An aspartate on a short helix of the target holds out its negative charge amid a surface of other acids and hydrophobic patches. It belongs to a bacterial HTH cro/C1-type domain-containing protein, and facing it we have a helical minibinder of 68 residues.

Here is the target: MKDISAMNFGEALQYVRKSNQEYSSRIKLSARTGVDTRTISYIEKGESLPTKKQLNALCDALGNEQLREKGLSEIEYKRTHPDVKICFSDKTSCWKCGETMCSVYGLIDGYPMSPDDFNDEMCQIARDKGVVLEERKSGVTGETHLVNVCPHCGAFIGEFYLHDLWYGETEVIQVDNVSDFIVPEEEE

And here is the starting binder: DSSKRLARRLRSYAKIAKFFPRDVREKLEKLIRKGEEIVRKGEIEEKRGEFFSILLKIRRIMFRYIFR

The two are predicted to dock like this:
């Protein structure tokens, strides 16, 4: 049996599954563990990590403690290293005056963030790139939020229009200090 | 300051949640109450990751319903 320590988790799971005489098929492993066959396939492709419950069920069926330790390590690493990005554009058209303006939104593990979600470092990065971020009152809730502002006419991009910026970014900036976004470990 | 913005975000979600159907609204209100406890105790800065995680969960529920 190969040493799985050099494999990513998906590769390791697939190798250990295919090497198992009883549970080599995804259908049989799924039936034994209650983990859906599509979920097993996504994990093996590296498209997702298992939950701790799923990991334990898979490793119990496959009888492999190295695989369990590897999965637990990768789950913890992902929890403590969220992927946080600033998506910047210097080619945004202002909805009110039509002038070109800078804008930002963010991504955390692929999920969108508004400037209102930014920590101080992310706000500074955006401002250094020329984005005007100001607090403006929402007409919907009456609450004040940090938003993208057009420097030409003072219009702002409301929270419900932030999706208009998605995929229009001209630069993506990786955020290195993510301590503010680490989710605490759940208790069993 | 960024912790004040997060607290305002939670209040905004509390106002928006009332426009959702009861089953979705109840899930949202449970998360909102958890966040309100952190705010009431003045613990946003100490628990920034936890507080942000609550805001993300609320947003995911809202977006799943709106864009499903």
């Amino acid at each position: 049996m190969k040493d799985i320590s050099a494999m990513n988790f998906g590769e390791a799971l697939q190798y250990v599954r295919k090497s198992n005489q009883e549970y080599s098929s995804r259908i049989k492993l799924s039936a034994r563990t209650g983990v859906d066959t599509r979920t097993i396939s996504y994990i093996e492709k590296g498209e997702s990590l298992p939950t701790k419950k799923q990991l334990n069920a898979l490793c119990d069926a496959l009888g492999n403690e190295q695989l369990r330790e590897k999965g637990l390590s990768e789950i913890e690493y992902k929890r403590t290293h969220p992927d946080v990005k600033i998506c910047f554009s210097d080619k945004t058209s202002c909805w009110k005056c039509g002038e070109t303006m800078c804008s930002v939104y963010g991504l955390i593990d692929g999920y969108p963030m508004s400037p209102d979600d930014f920590n101080d470092e992310m706000c500074q990065i955006a401002r250094d790139k020329g984005v005007v971020l100001e607090e403006r009152k929402s007409g919907v809730t009456g609450e004040t939020h940090l938003v993208n502002v057009c420097p030409h006419c003072g219009a702002f991009i409301g929270e419900f229009y932030l999706h208009d910026l998605w995929y229009g970014e001209t630069e993506v900036i990786q955020v290195d200090n993510v301590s503010d976004f680490i989710v605490p470990e759940e208790e069993e | 300051d960024s912790s004040k913005r997060l607290a305002r975000r939670l209040r905004s979600y509390a106002k928006i949640a009332k426009f959702f159907p009861r089953d979705v609204r109840e899930k949202l209100e449970k998360l909102i109450r958890k966040g309100e406890e952190i705010v009431r105790k003045g613990e946003i800065e100490e628990k920034r990751g936890e507080f942000f995680s609550i805001l993300l969960k609320i947003r995911r529920i809202m977006f799943r319903y709106i864009f499903r």

All the structures and binding effects here are computed, and would take experiments to confirm.

That aspartate is Asp116. The binder's first helix meets it with Arg5 and Arg9, then runs past the target's Glu135 and Glu143. The binder's third helix lays Phe52, Leu56 and Phe63 on the hydrophobic patches. Each mutant is made from, and compared with, the best design so far, which I call the parent.

In the p.Arg5Glu, p.Ile16Met mutant, the interaction with the target is predicted to weaken. The parent's Arg5 forms a salt bridge with target Asp116, while its Ile16 rests against target Thr141 and Phe160. Glutamate would put one acid beside another, a plausible source of repulsion, but the mutant has no reliable pose and methionine may share the blame. We keep the parent.

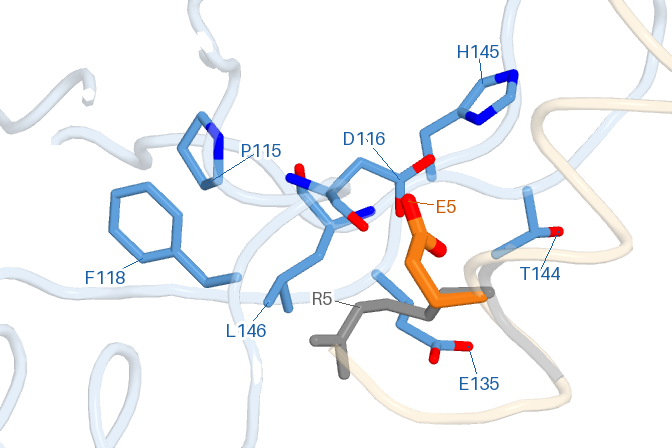
Binder p.Arg5Glu is overlaid on the parent's pose near target Asp116, Phe118 and Leu146, with the old side chain gray, the new one orange and target residues blue. Only one of the repeated predictions is pictured each time, with dashes for its possible hydrogen bonds; a bond that most other predictions lack is treated as absent in the text.

So, p.Arg5Lys with p.Arg48Ala and p.Arg60Ser versus the parent: predicted binding is far weaker. On the third helix, the parent's Arg48 pairs with target Asp180 and its Arg60 leans on target Tyr111. Alanine and serine are short and uncharged, and lysine lacks arginine's broad hydrogen-bonding head. Several contacts may therefore suffer together, though the mutant's placement is uncertain.

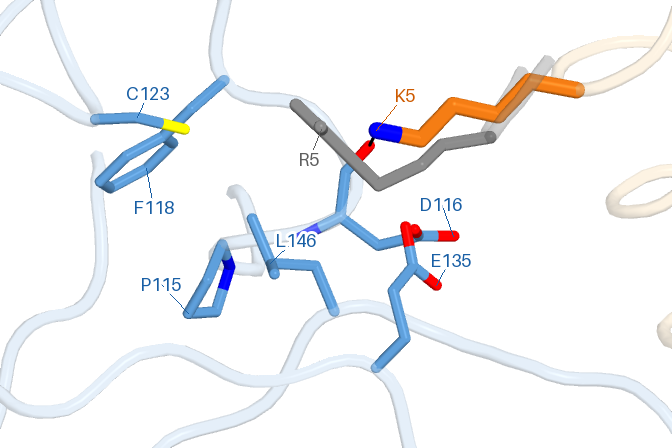
Binder p.Arg5Lys is shown with target Asp116, Phe118 and Leu146.

Here's the deal with p.Arg8Thr, p.Lys15Arg and p.Phe52Glu: the mutant is expected to bind much worse. In the parent, Arg8 and Lys15 pair with target Glu135 and Glu143 respectively, and Phe52 nestles among target Ile108, Met113 and Phe181, beside Asp117. Burying an acid there looks costly, but with no dependable pose I cannot separate that from the other substitutions.

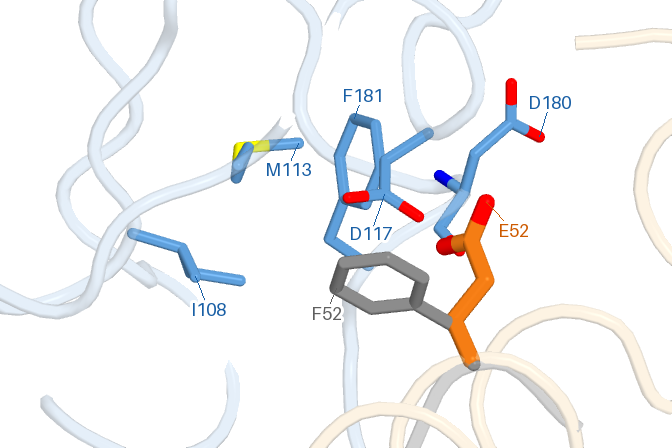
Binder p.Phe52Glu is overlaid on the parent's pose among target Ile108, Met113, Asp117 and Phe181.

The status of p.Arg48Lys: computed affinity falls below the parent's. The binder's arginine lies against target Asp180 and forms a salt bridge with it. Lysine keeps the charge with a little less reach, which might matter in this parent, but no trustworthy pose emerges to explain the loss.

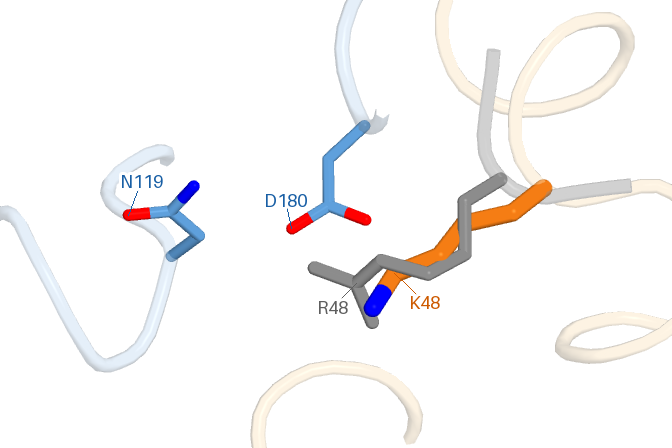
Binder p.Arg48Lys appears beside target Asn119 and Asp180.

In the p.Arg5Gln, p.Phe52Asp mutant, the modelled interaction is greatly weakened. Glutamine removes the charge facing target Asp116, and aspartate replaces the ring against target Ile108, Met113 and Phe181 with a small acid. The binding geometry is unresolved, so I can only infer that either helix, or both, loses its footing.

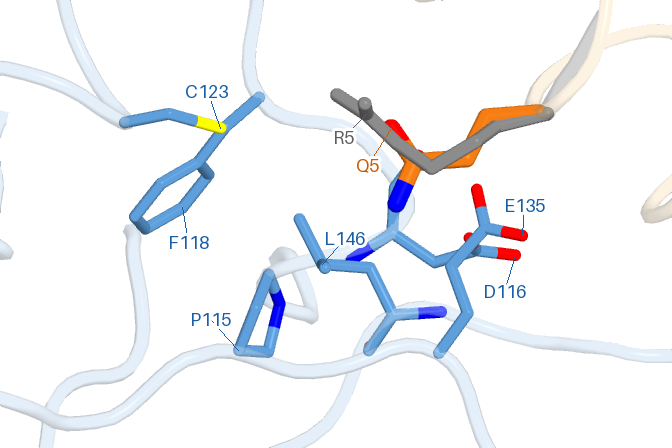
Binder p.Arg5Gln is overlaid on the parent's pose near target Asp116, Phe118 and Leu146.

Now p.Arg8Tyr with p.Ile16Phe versus the parent: the mutant is predicted to bind more weakly. Tyrosine cannot replace the salt bridge from binder Arg8 to target Glu135, and phenylalanine adds bulk by target Thr141 and Phe160. Neither ring can be placed with confidence, and the starting design remains our parent.

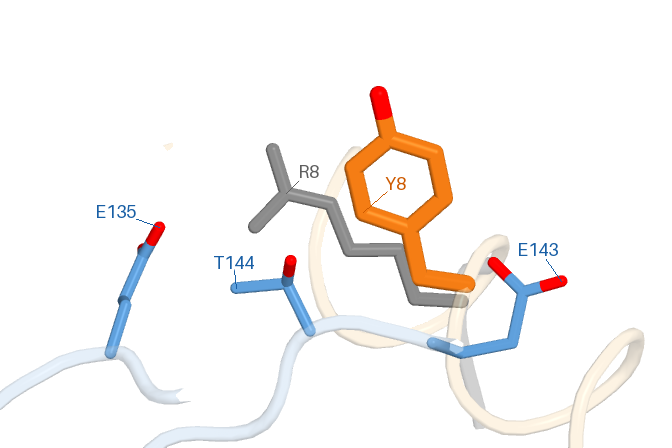
Binder p.Arg8Tyr is shown with target Glu135, Glu143 and Thr144.

So here's the deal with p.Ser2Trp and p.Arg59Lys: predicted binding is far better. At the start of the binder's first helix, serine only grazes the target. Tryptophan spreads across target Phe118, Asn119, Asp180 and Phe181, and the residue hydrogen-bonds to the backbone of Asp117 and Phe118. Binder Lys59 retains arginine's bond to the target's Pro112 backbone and its salt bridge with Asp117.

Meanwhile, binder Arg5 and Arg9 lose their bridges to target Asp116 and Glu159 respectively. The large ring plausibly outweighs that by burying new surface, although neither substitution is tested alone. Both go forward.

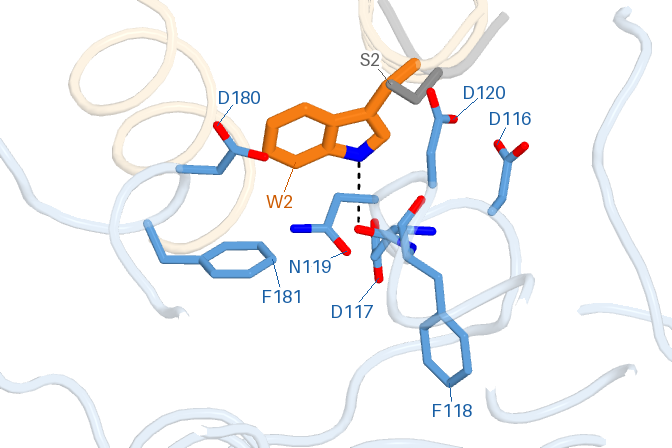
Binder p.Ser2Trp appears among target Asp117, Phe118, Asn119, Asp180 and Phe181.

The status of p.Arg5Lys with p.Arg11Glu: predicted affinity drops far below the new parent's. That parent's Arg5 hydrogen-bonds to the target backbone at Asp116 and Phe118, and its Arg11 pairs with target Glu143. Lysine may reproduce those bonds poorly, and glutamate should repel Glu143, but the mutant has no settled pose to check.

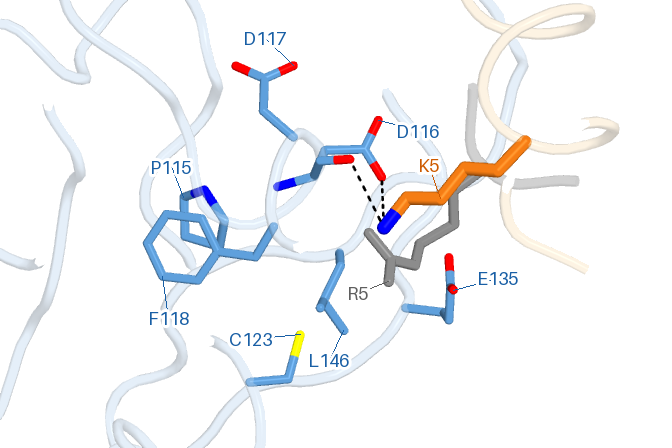
Binder p.Arg5Lys is shown near target Pro115, Asp116, Phe118 and Leu146.

In the p.Gly49Arg mutant, the computed interaction is strengthened. Glycine on the binder's third helix hardly reaches the target, whereas arginine lies along target Asp180 and Ile182 and hydrogen-bonds to the backbone of Ser179 and Phe181. Neighbouring contacts shift, and binder Arg9 regains its bridge to target Glu159. A long, positive hydrogen-bond donor seems to suit this acidic loop, and we carry it forward.

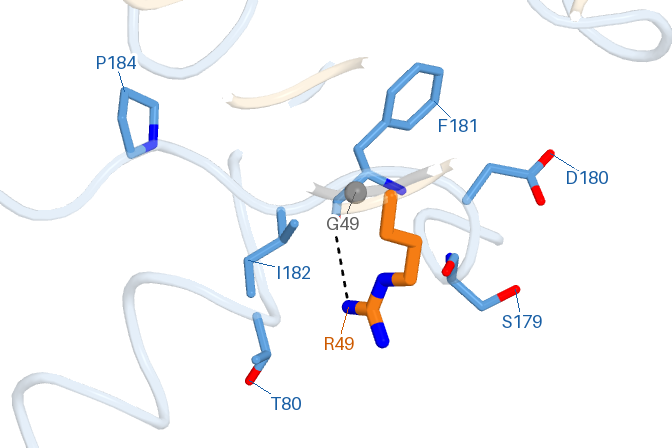
Binder p.Gly49Arg appears beside target Ser179, Asp180, Phe181 and Ile182.

So, p.Phe63Arg versus the parent: modelled binding is far weaker. The binder's phenylalanine sits against target Pro112 and Trp166, while arginine only brushes Tyr111, Glu159 and Trp166. Binder Lys57 gains a bridge to target Glu186, but that apparently cannot repay the lost hydrophobic packing.

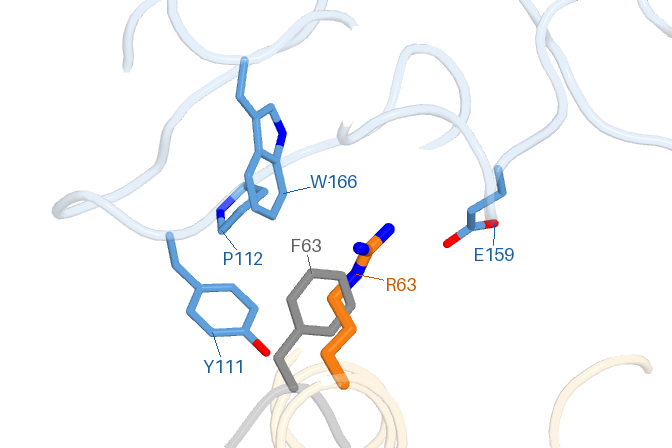
Binder p.Phe63Arg is shown with target Tyr111, Pro112, Glu159 and Trp166.

Here's the deal with p.Leu56Lys and p.Phe63Lys: this mutant is expected to bind much worse. The parent's Leu56 fits against target Ile108, Val183 and Pro184, and its Phe63 covers target Pro112 and Trp166. No reliable pose emerges, but these nonpolar surfaces probably offer lysine little in return for shedding water.

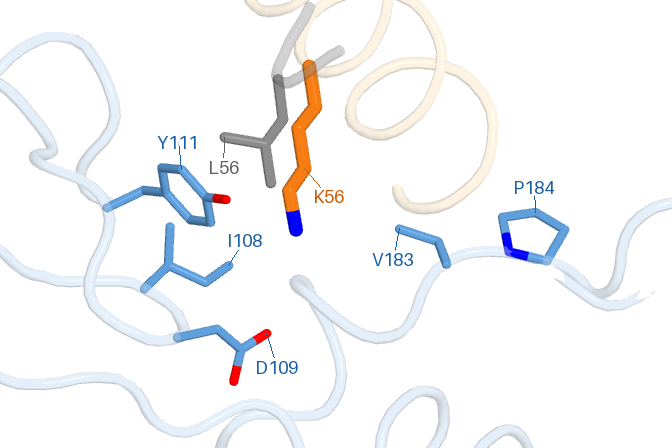
Binder p.Leu56Lys appears near target Ile108, Val183 and Pro184.

The status of p.Arg49His with p.Leu56Met: computed affinity is diminished. Histidine keeps the hydrogen bond to the target's Ser179 backbone but loses the one to Phe181. Methionine scarcely meets target Ile108 and gives up leucine's contacts with Val183 and Pro184. Either loss could matter, and we keep Arg49 and Leu56 in the binder.

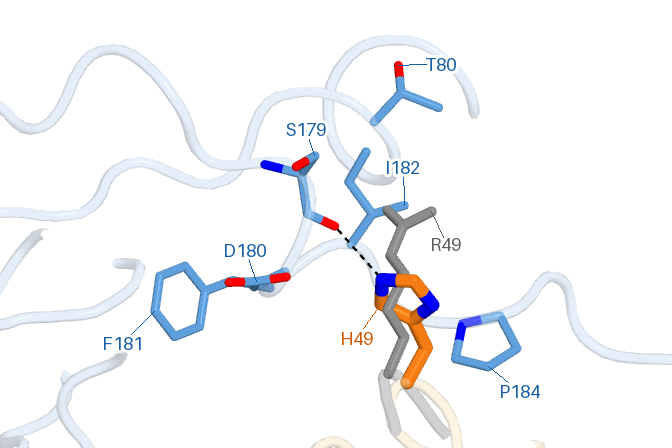
Binder p.Arg49His is shown with target Ser179, Asp180, Phe181 and Pro184.

In the p.Arg48Lys, p.Arg60Ile, p.Arg64Lys mutant, the interaction is predicted to strengthen. Binder Lys48 gives up the bridge to target Asp180. Binder Ile60 stays against target Tyr111 but leaves Pro184, and binder position 64 only skims Tyr111 before and after. Isoleucine may suit that aromatic neighbour, yet the contacts do not really explain the gain. All three substitutions go forward, including the one that is unfavourable alone in the starting design.

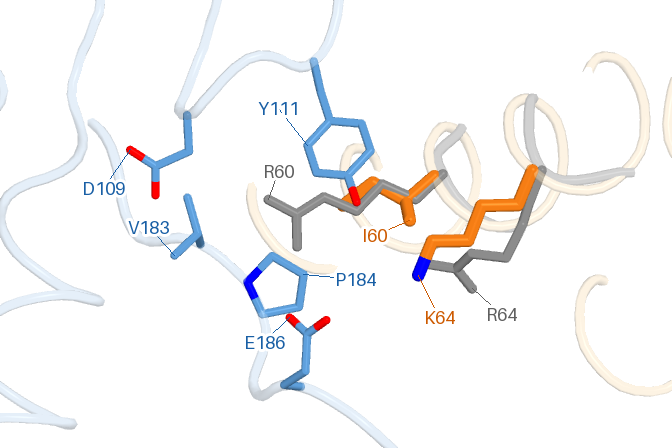
Binder p.Arg60Ile and p.Arg64Lys appear near target Tyr111 and Pro184.

Now p.Arg9Gln versus the parent: they are predicted to bind about equally. The binder's arginine bridges to target Asp116 and Glu159 and hydrogen-bonds to Ser114. Glutamine loses those links but stays against Asp116 and finds a hydrogen bond to target Asp117, which may compensate. With no clear gain, arginine stays.

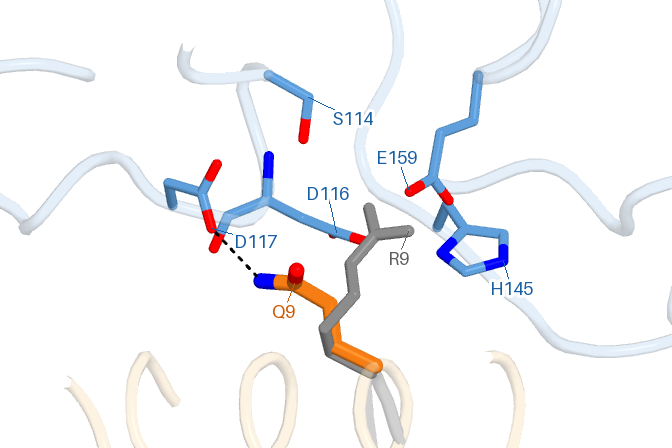
Binder p.Arg9Gln is shown with target Ser114, Asp116, Asp117 and Glu159.

So here's the deal with p.Ile16Phe: modelled binding is about the same. The ring keeps isoleucine's contacts with target Thr141 and Phe160 and adds Val140, while binder Ser12 loses touch with target Glu143. This tolerance hints that p.Arg8Tyr is the trouble in the earlier pairing, although the parents differ. We keep isoleucine.

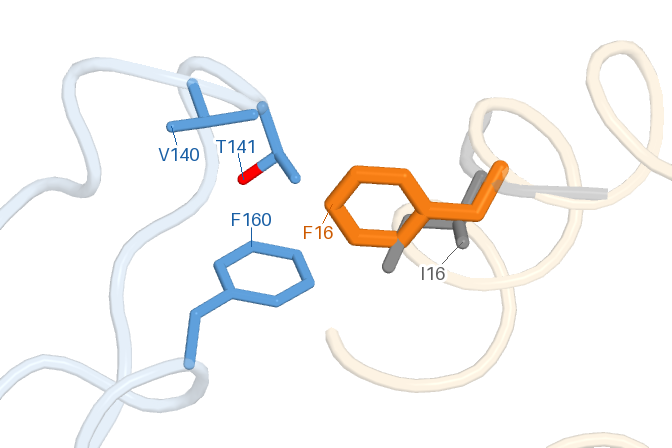
Binder p.Ile16Phe appears beside target Val140, Thr141 and Phe160.

The status of p.Phe63Met: predicted affinity is roughly retained. Phenylalanine in this parent touches target Tyr111, Pro112 and Trp166, and methionine holds on to Pro112 alone. Set beside the arginine result, this suggests that nonpolar character matters more here than the ring itself. The parent is unchanged.

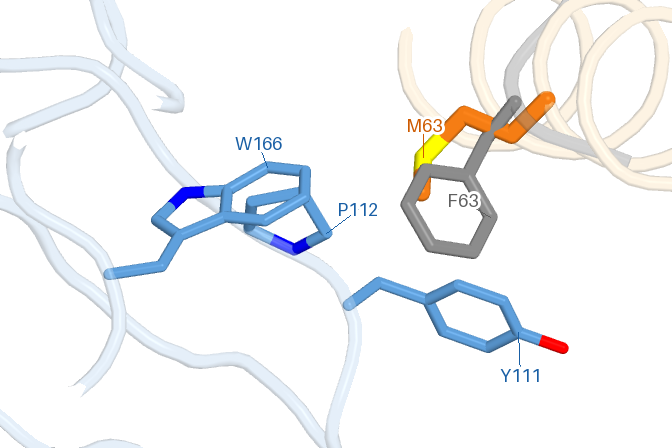
Binder p.Phe63Met is shown with target Tyr111, Pro112 and Trp166.

In the p.Leu56Pro, p.Lys59Glu mutant, the computed interaction is greatly weakened. Proline removes the leucine that meets target Ile108, Val183 and Pro184, and may distort the binder's third helix. Glutamate reverses the charge that pairs with target Asp117. Both are plausible causes, though the pose is too uncertain to say more.

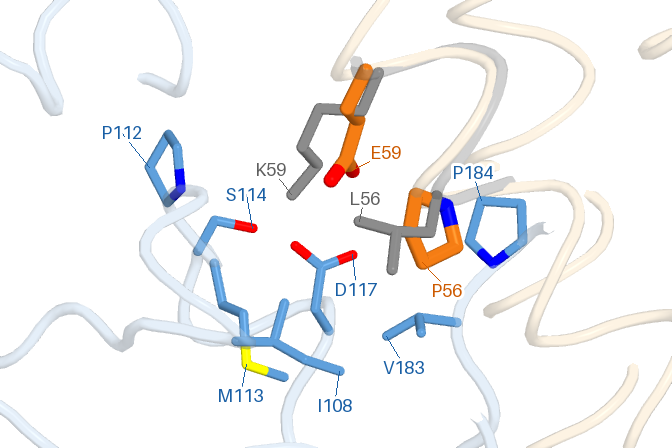
Binder p.Leu56Pro and p.Lys59Glu are overlaid on the parent's pose near target Ile108, Pro112, Asp117 and Val183.

The best design overall therefore carries p.Ser2Trp, p.Arg48Lys, p.Gly49Arg, p.Arg59Lys, p.Arg60Ile and p.Arg64Lys. Its interface is modelled with confidence, and it is predicted to bind far better than the start.

Here is its sequence: DWSKRLARRLRSYAKIAKFFPRDVREKLEKLIRKGEEIVRKGEIEEKKREFFSILLKIKIIMFKYIFR

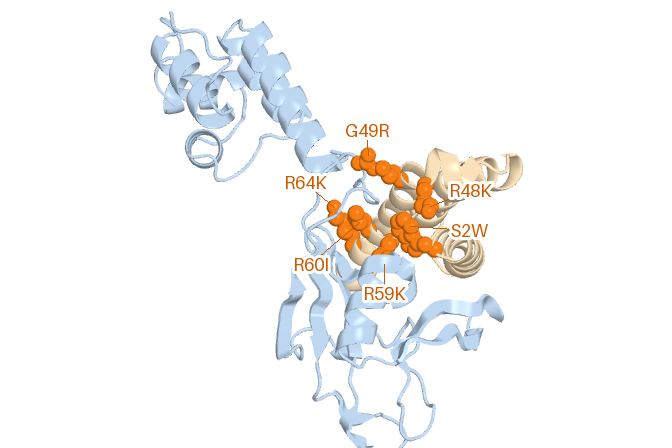
The whole final complex is shown with the target pale blue, the binder pale orange and the side chains that differ from the start as orange spheres.

So what does this target want? On the binder's first helix, the predictions favour tryptophan at position 2, against target Phe118 and Phe181, with the caveat that it arrives together with binder Lys59. They also favour keeping arginine at binder positions 5, 8 and 11, facing target Asp116, Glu135 and Glu143, though that evidence comes from combined substitutions. Binder position 9 tolerates glutamine, and 16 accepts isoleucine or phenylalanine.

On the binder's third helix, they favour arginine at 49 to reach the target's loop backbone, a positive charge at 59 for target Asp117, and a nonpolar face of Phe52, Leu56, Ile60 and phenylalanine or methionine at 63. They argue against acids opposite the target's acids, proline within that helix, and charges at binder positions 52, 56 and 63.